# A nanobody against a histidine loop of an Escherichia coli DUF6685 protein

A histidine sat in a loop between a leucine and an arginine, with a helical surface and a strand nearby. This was our site on a DUF6685 family protein from Escherichia coli, possibly a single domain of it. All structures and binding outcomes here were computational predictions, and none came from an experiment.

The target: MVVPEVQNLISKEDIPHFSCDITDIQGISASKSEMYDIGDIYEFPLLRCPGLVTPVNEEHLRENMQYWELRLHRMRFAEYPWTERKLYWLNEGGSHHFAAARYQACRLGISVPLTGRLSRFHVNMQMVSALCQQWQLFAI

The starting nanobody: QVQLVESGGGLVQPGGRLRLSCAASGFTFSILSMQWYRQSPGTERELVAAIGGSSGSTDYGDSVKGRFTISRDNAKTTVYLEMNSLKPEDTATYYCSAVAIGGLYWGRGTQVTVSS

Predicted structure:
């Protein structure tokens, strides 16, 4: 069943100048069809790519951050309303190097800033309110 | 002491050229990427150009693509912005920024004015 006003429930805000710290990233999107909620983001690189994680030092962190697929010149991020305030890095490869660098930055207590573009998605609250008012009549 | 020092700004006529430089010093960690931003009074700061990673890949704002070129020296501590076919709309304060392990840094800016 398709409600006529549902097609505009989700809107997108683009923020062309966004910055965060690598440890603010709570998810990595490998492709359109795969989104990982990395609840175990601290352990993810230890399990999947231990050779990229150890030794934990500033030189190795630098090497991981310089990996070409991190695309430091044009990073993209996203925020989705259905994942609370979780911040995702929209990757095109490089997930293991990024996760290893994130782990190392966390272990070393070192800030690693990231800059790029953020796509923030919103739920259209006017349409939600309208739908809720319609359903109130049925619920009584 | 970490410093980013911009130079090369000035007054130029429409269609003219300028070359901006940004020299980085005092960094204890490797610089990962460097960028040029610009800002006109009453507007938000906008990305002009970026260069980063070991490969030195680049990106540009839509309004300057094809006219501006970012590059860096072999030591990756100085970045340049070659500005060609300058327009009055390019008038702004141009800021250099650097992303390094340990922080995000900004220069003080250099003024570019394009006026007939």
């Amino acid at each position: 069943m398709v409600v006529p006003e549902v097609q505009n429930l989700i809107s997108k805000e683009d923020i062309p100048h966004f910055s965060c710290d690598i440890t603010d990233i709570q998810g990595i999107s490998a492709s359109k069809s795969e989104m990982y909620d990395i609840g175990d983001i601290y352990e993810f690189p230890l399990l999947r790519c231990p050779g990229l994680v150890t030794p934990v030092n500033e030189e190795h962190l630098r090497e991981n951050m310089q990996y070409w697929e991190l695309r430091l010149h044009r990073m993209r991020f996203a925020e989705y309303p259905w994942t609370e305030r979780k911040l995702y890095w929209l990757n095109e490869g490089g997930s293991h190097h990024f996760a290893a660098a994130r782990y190392q930055a966390c272990r070393l207590g070192i800030s690693v800033p990231l800059t790029g573009r953020l796509s923030r998605f919103h739920v259209n609250m006017q349409m939600v309110s309208a739908l809720c008012q319609q359903w109130q009549l049925f619920a009584i | 002491q970490v410093q980013l020092v911009e130079s090369g700004g000035g007054l130029v006529q429409p269609g003219g050229r300028l070359r901006l430089s940004c020299a980085a010093s005092g960094f204890t960690f490797s610089i990962l990427s460097m960028q040029w931003y610009r800002q006109s009074p009453g507007t938000e700061r906008e990305l002009v150009a970026a260069i980063g990673g070991s490969s030195g890949s680049t990106d540009y704002g839509d309004s300057v693509k094809g006219r501006f070129t970012i590059s860096r020296d072999n030591a990756k501590t100085t970045v340049y912005l070659e500005m060609n076919s300058l327009k009055p709309e390019d008038t702004a304060t141009y800021y250099c920024s650097a992303v390094a392990i340990g922080g995000l840094y900004w220069g003080r800016g250099t003024q570019v004015t394009v006026s007939s």

Numbering runs sequentially along each chain, without an antibody scheme. Each step made substitutions in the parent, the best nanobody up to that point.

## CDR1 and CDR2 at the helices and the loop

We began with S30E/L32I/S57N. In CDR1, Ser30 lay against target Arg62 and Leu32 against Met65 and Gln66, while Ser57 in CDR2 met target His73. The set was predicted to impair binding. Glu30 formed a salt bridge with Arg62, Ile32 added target Leu72, and Asn57 moved to target Trp68. But the pose shifted, separating binder Asp59 from target Arg74 and binder Val99 from target Pro113, which may have outweighed the gains.

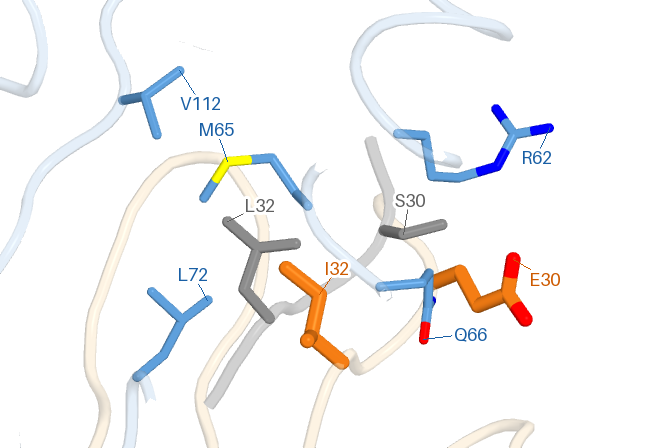
L32I and S30E near target Arg62, Met65, Gln66 and Leu72, with old side chains gray, new ones orange and target residues blue. These views use one predicted model apiece and draw its polar contacts as dashes; the text goes by what most predictions agree on, which may be fewer bonds.

A50Q enlarged a CDR2 alanine that rested on target His73. The predicted effect was strongly negative. No reliable pose emerged, perhaps because glutamine needed more room than the histidine left.

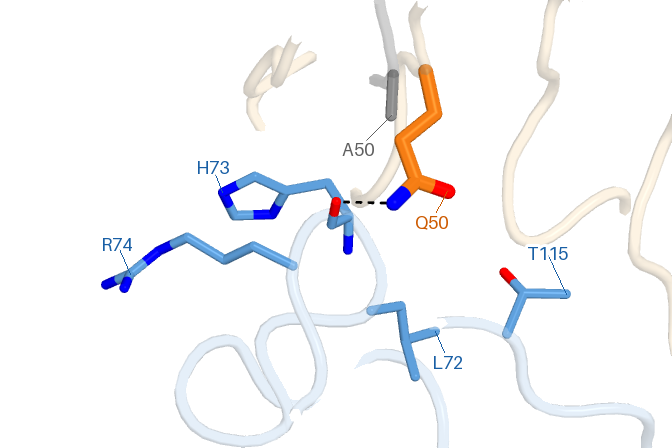
A50Q beside target Leu72, His73 and Arg74.

D59N altered the CDR2 aspartate lying against target His73 and Arg74. It was predicted to be severely damaging, and the complex could not be modelled confidently. Asparagine kept the shape but removed the charge, suggesting that attraction to Arg74 mattered.

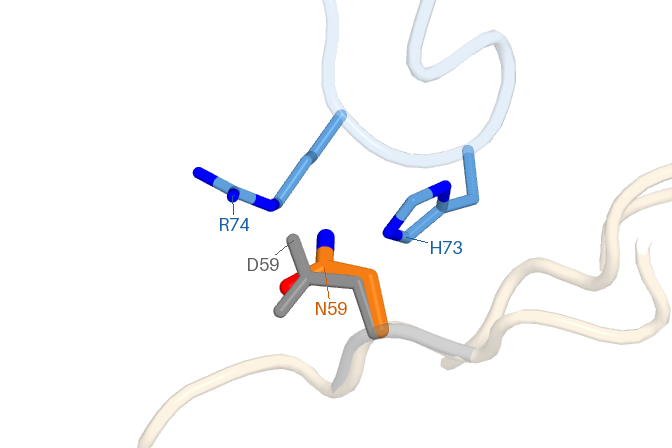
D59N laid onto the parent's pose, with target His73 and Arg74.

D59S put a small hydroxyl side chain at that same contact. This variant was predicted to bind far more weakly, with its placement uncertain. Serine could donate or accept hydrogen bonds, but apparently could not replace a carboxylate.

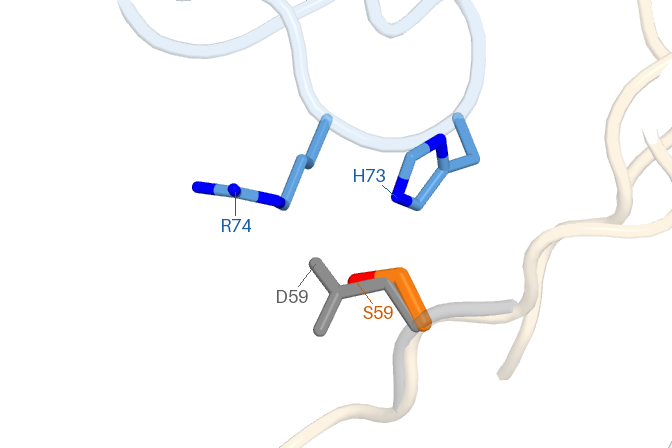
D59S superimposed on the parent's pose, near target His73 and Arg74.

D59Q offered His73 and Arg74 a longer amide instead of the aspartate. It was predicted to destabilize the complex greatly, again leaving no trustworthy pose. Whatever their length, these replacements all lacked negative charge, the likeliest common cause.

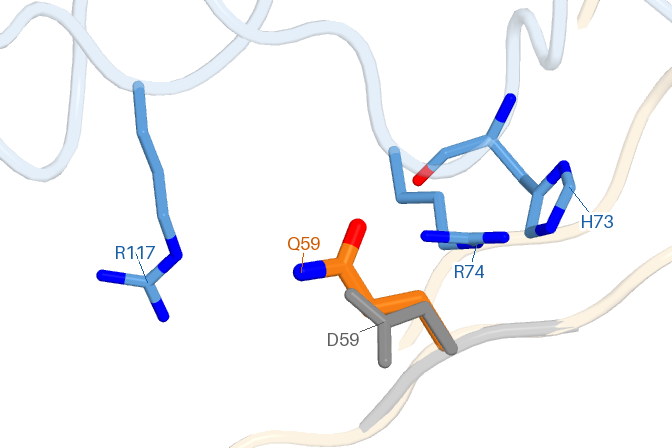
D59Q in the parent's pose, with target His73, Arg74 and Arg117.

S57Q lengthened the serine touching target His73. It was predicted to be tolerated, without a clear gain. Glutamine kept His73 and reached target Trp68, so there seemed to be spare room here. The starting design remained the parent.

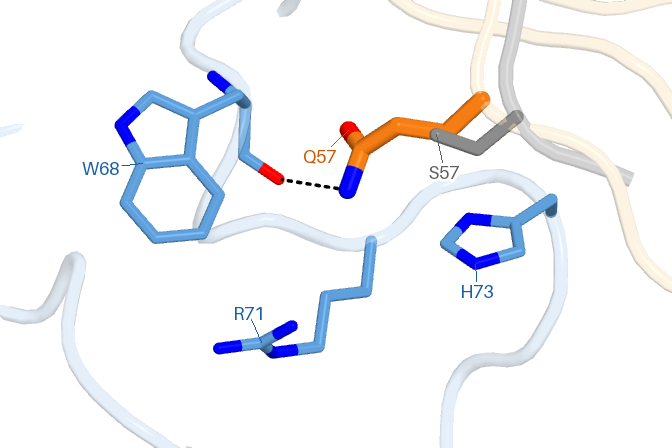
S57Q among target Trp68, Arg71 and His73.

S30L made the serine against target Arg62 larger and hydrophobic. This was predicted to impair binding badly, and no dependable pose was found. Leucine may have suited this polar spot poorly.

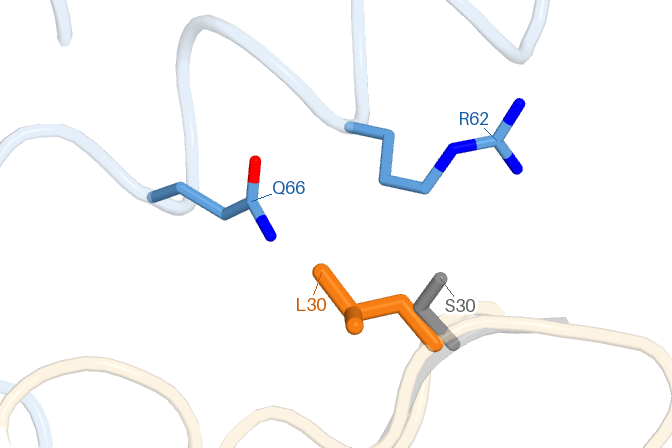
S30L near target Arg62 and Gln66.

S33L changed a CDR1 serine that only grazed target Leu72. The substitution was predicted to improve binding and was carried forward. Leu33 settled against Leu72 and His73, plausibly filling an underused space with hydrophobic surface. Binder Leu32 also reached Leu72, and binder Gln35 gained a hydrogen bond to target Thr115, which binder Leu104 no longer touched.

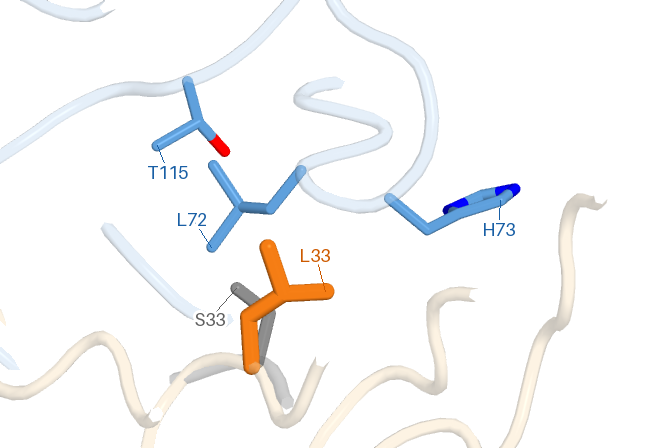
S33L with target Leu72, His73 and Thr115.

## CDR3 along the strand, with the neighboring loops

S54A/V99Y/L104E came next. Ser54 in CDR2 brushed target Gln66, while Val99 and Leu104 in CDR3 rested on target Pro113. The combination was predicted to be very damaging. Ala54 contacted Gln66, Tyr99 reached target Leu72 and hydrogen-bonded to the Pro113 backbone, and Glu104 merely skimmed target Thr115. The pose shifted, giving binder Asp59 a salt bridge to target Arg74 but breaking the Gln35 bond to Thr115. Losing hydrophobic cover over the proline may have contributed.

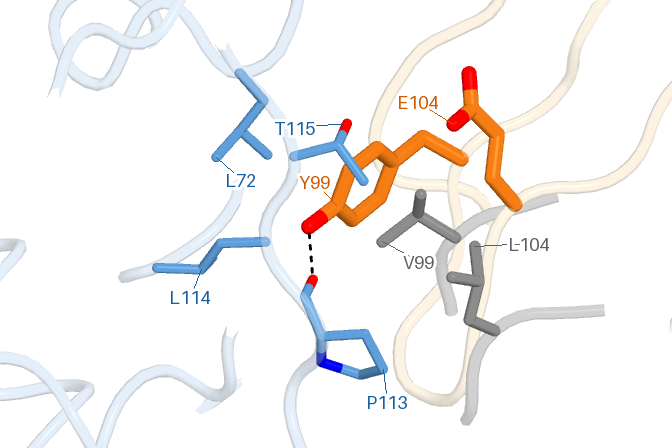
V99Y and L104E near target Leu72, Pro113, Leu114 and Thr115.

L104E was then made alone, replacing that leucine on Pro113. The variant was predicted to bind more weakly. Glutamate still touched the proline, but binder Leu32 lost target Leu72. A charge was probably a poor partner for the nonpolar ring, and may explain part of the previous result.

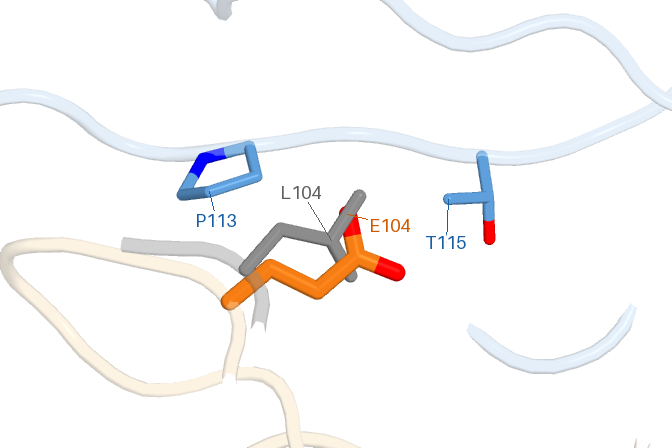
L104E beside target Pro113 and Thr115.

S30G/Q35L/G103Y changed the serine on target Arg62, the glutamine bonded to target Thr115, and a CDR3 glycine just touching target Ser111 and Pro113. The predicted effect was heavily negative, with no credible pose. Leucine could not keep the side-chain hydrogen bond, and both glycine exchanges could alter loop flexibility, but the blame could not be apportioned.

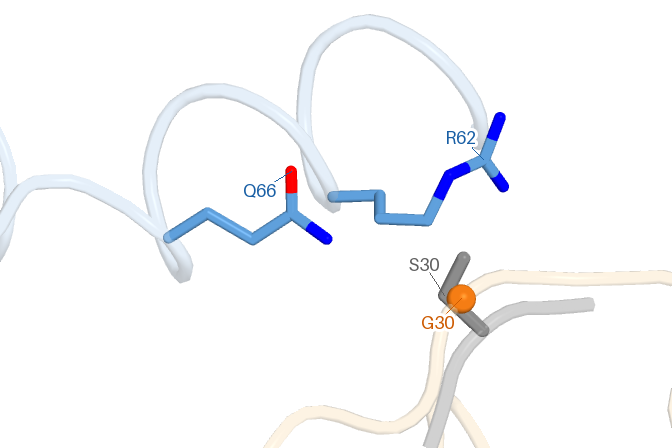
S30G with target Arg62 and Gln66.

In F29D/S54D/I101F, the old Phe29 in CDR1 lightly touched target Arg62, Ser54 brushed target Gln66, and Ile101 in CDR3 lay on target Leu61 and Arg62. Predicted binding was essentially unchanged, so the parent stayed. Phe101 spread further, onto target Glu58, Ile110 and Val112, and Asp54 met Gln66. However, Asp29 sat near the like-charged Glu58, so repulsion may have offset better packing.

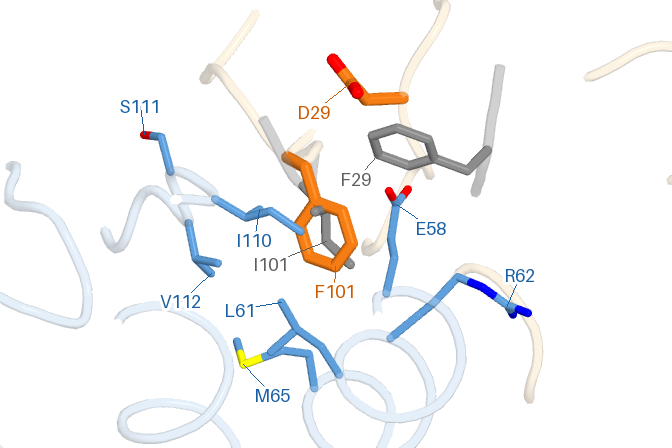
I101F and F29D near target Glu58, Leu61, Arg62, Ile110 and Val112.

S30E/V99T/L104Y replaced the serine on target Arg62 and both hydrophobic residues on target Pro113. It was predicted to destabilize the complex substantially. Glu30 hydrogen-bonded to target Gln66, Thr99 stayed on the proline, and Tyr104 covered Pro113 and Thr115 while bonding to the backbone of target Leu114. Binder Leu32 lost target Leu72, but the contacts did not explain so large a drop.

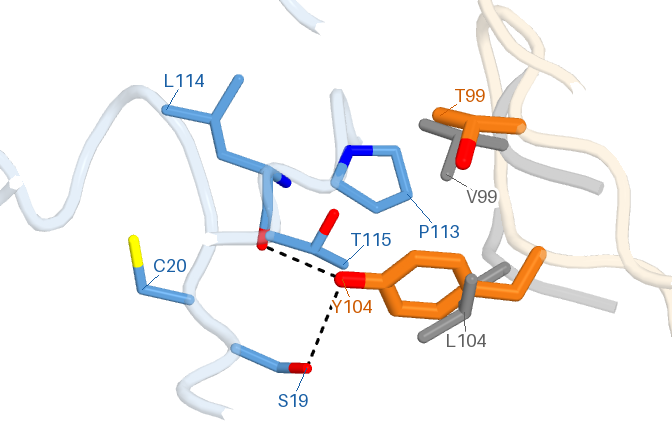
L104Y and V99T by target Pro113, Leu114 and Thr115.

## CDR2 at the loop and CDR3 at the helix

S57D put an acid in place of the serine on target His73. It was predicted to stabilize the complex, and this design became the parent. Asp57 kept the same contact and added none. Since glutamine had made no difference, negative charge near a loop containing target Arg74 was a plausible explanation.

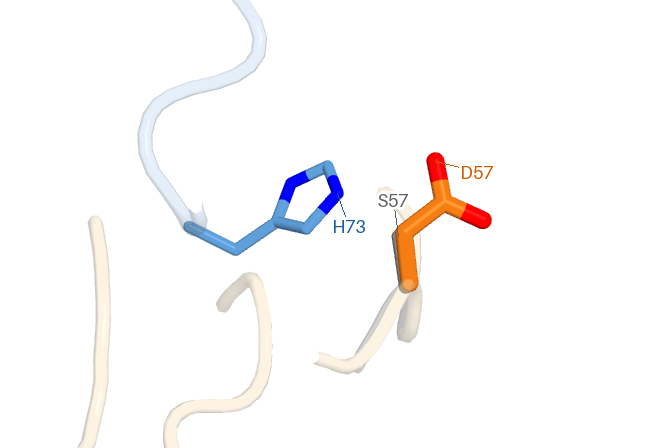
S57D next to target His73.

I101L moved the branch point of the side chain on target Leu61 and Arg62. The predicted effect was neutral, and the substitution was not kept at this step. Leucine touched the same residues, suggesting that hydrophobic bulk mattered more than exact shape.

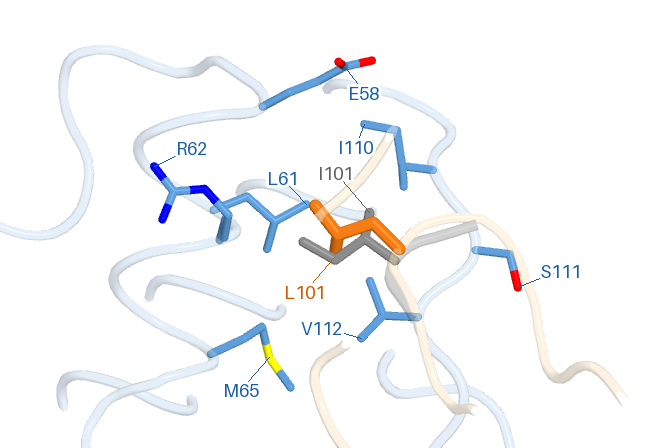
I101L with target Glu58, Leu61, Arg62 and Met65.

For L32M/S54H/G102R, the parent had Leu32 on target Met65 and Leu72, Ser54 on target Gln66, and Gly102 in a backbone-to-backbone hydrogen bond with target Ser111. The variant was predicted to bind more weakly. In a shifted pose, Met32 moved to Gln66, His54 had no consistent partner, and Arg102 formed a salt bridge with target Glu58. That bridge apparently did not repay the lost backbone bond and hydrophobic contacts.

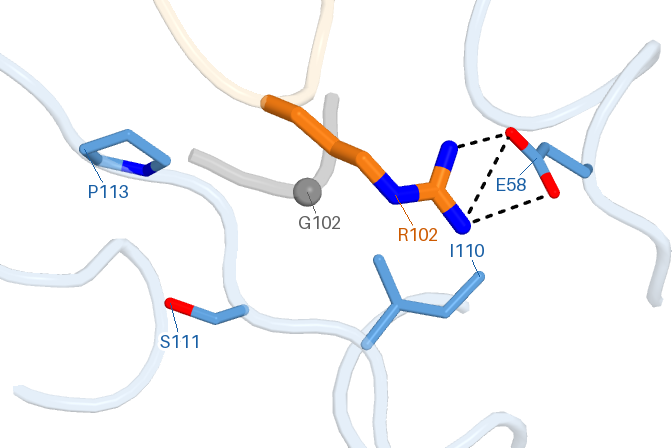
G102R near target Glu58, Ile110, Ser111 and Pro113.

S54N/V99I/I101L changed the serine on target Gln66, the valine on target Pro113, and the isoleucine on target Leu61 and Arg62. Together they were predicted to be advantageous and were kept. Asn54 and Ile99 touched the target only lightly, while Leu101 added target Glu58. The binder's Ile31 backbone bonded to Gln66, Leu32 reached Arg62, and Leu33 reached target Trp68, although the Gln35 bond and some CDR2 packing were lost. Better seating of CDR1 may explain the gain. I101L alone had been neutral, so at least one companion substitution was probably needed.

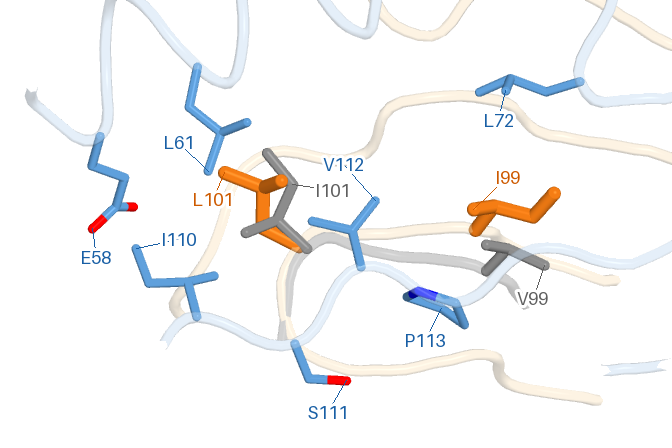
I101L and V99I among target Glu58, Leu61, Leu72 and Pro113.

## The whole interface

The best design carried S33L/S54N/S57D/V99I/I101L. It was predicted to bind far more tightly than the start, with a confidently modelled interface.

Its sequence: QVQLVESGGGLVQPGGRLRLSCAASGFTFSILLMQWYRQSPGTERELVAAIGGNSGDTDYGDSVKGRFTISRDNAKTTVYLEMNSLKPEDTATYYCSAIALGGLYWGRGTQVTVSS

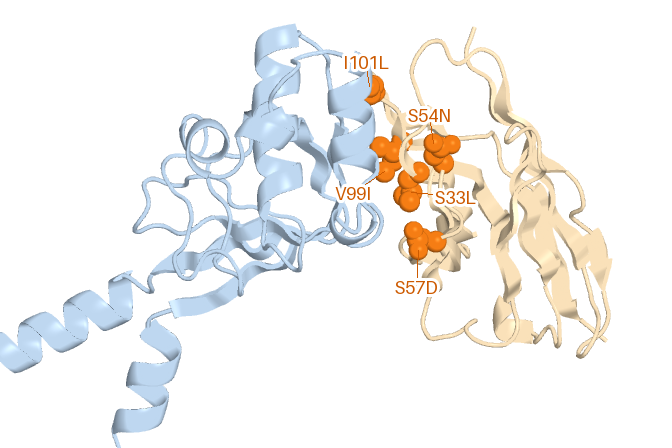
The final complex, with the target pale blue, the binder pale orange and side chains differing from the start as orange spheres.

At the target's loop, the predictions favored a binder with leucine at 33 against Trp68, Leu72 and His73, a small alanine at 50, and aspartates at 57 and 59. In the final model, Asp57 lay on target Trp68, while Asp59 hydrogen-bonded to target His73 and formed a salt bridge with Arg74.

Elsewhere, they favored aliphatic side chains at binder position 32 over target Met65 and Leu72, at 101 over target Leu61 and Arg62, and at 104 over target Pro113. The favored designs also retained Ser30 and the Gly102 backbone bond to target Ser111.

The predictions argued against neutralizing binder position 59, or placing glutamine at 50, leucine at 30 or glutamate at 104. New salt bridges that came with a shifted pose were not enough to improve predicted binding.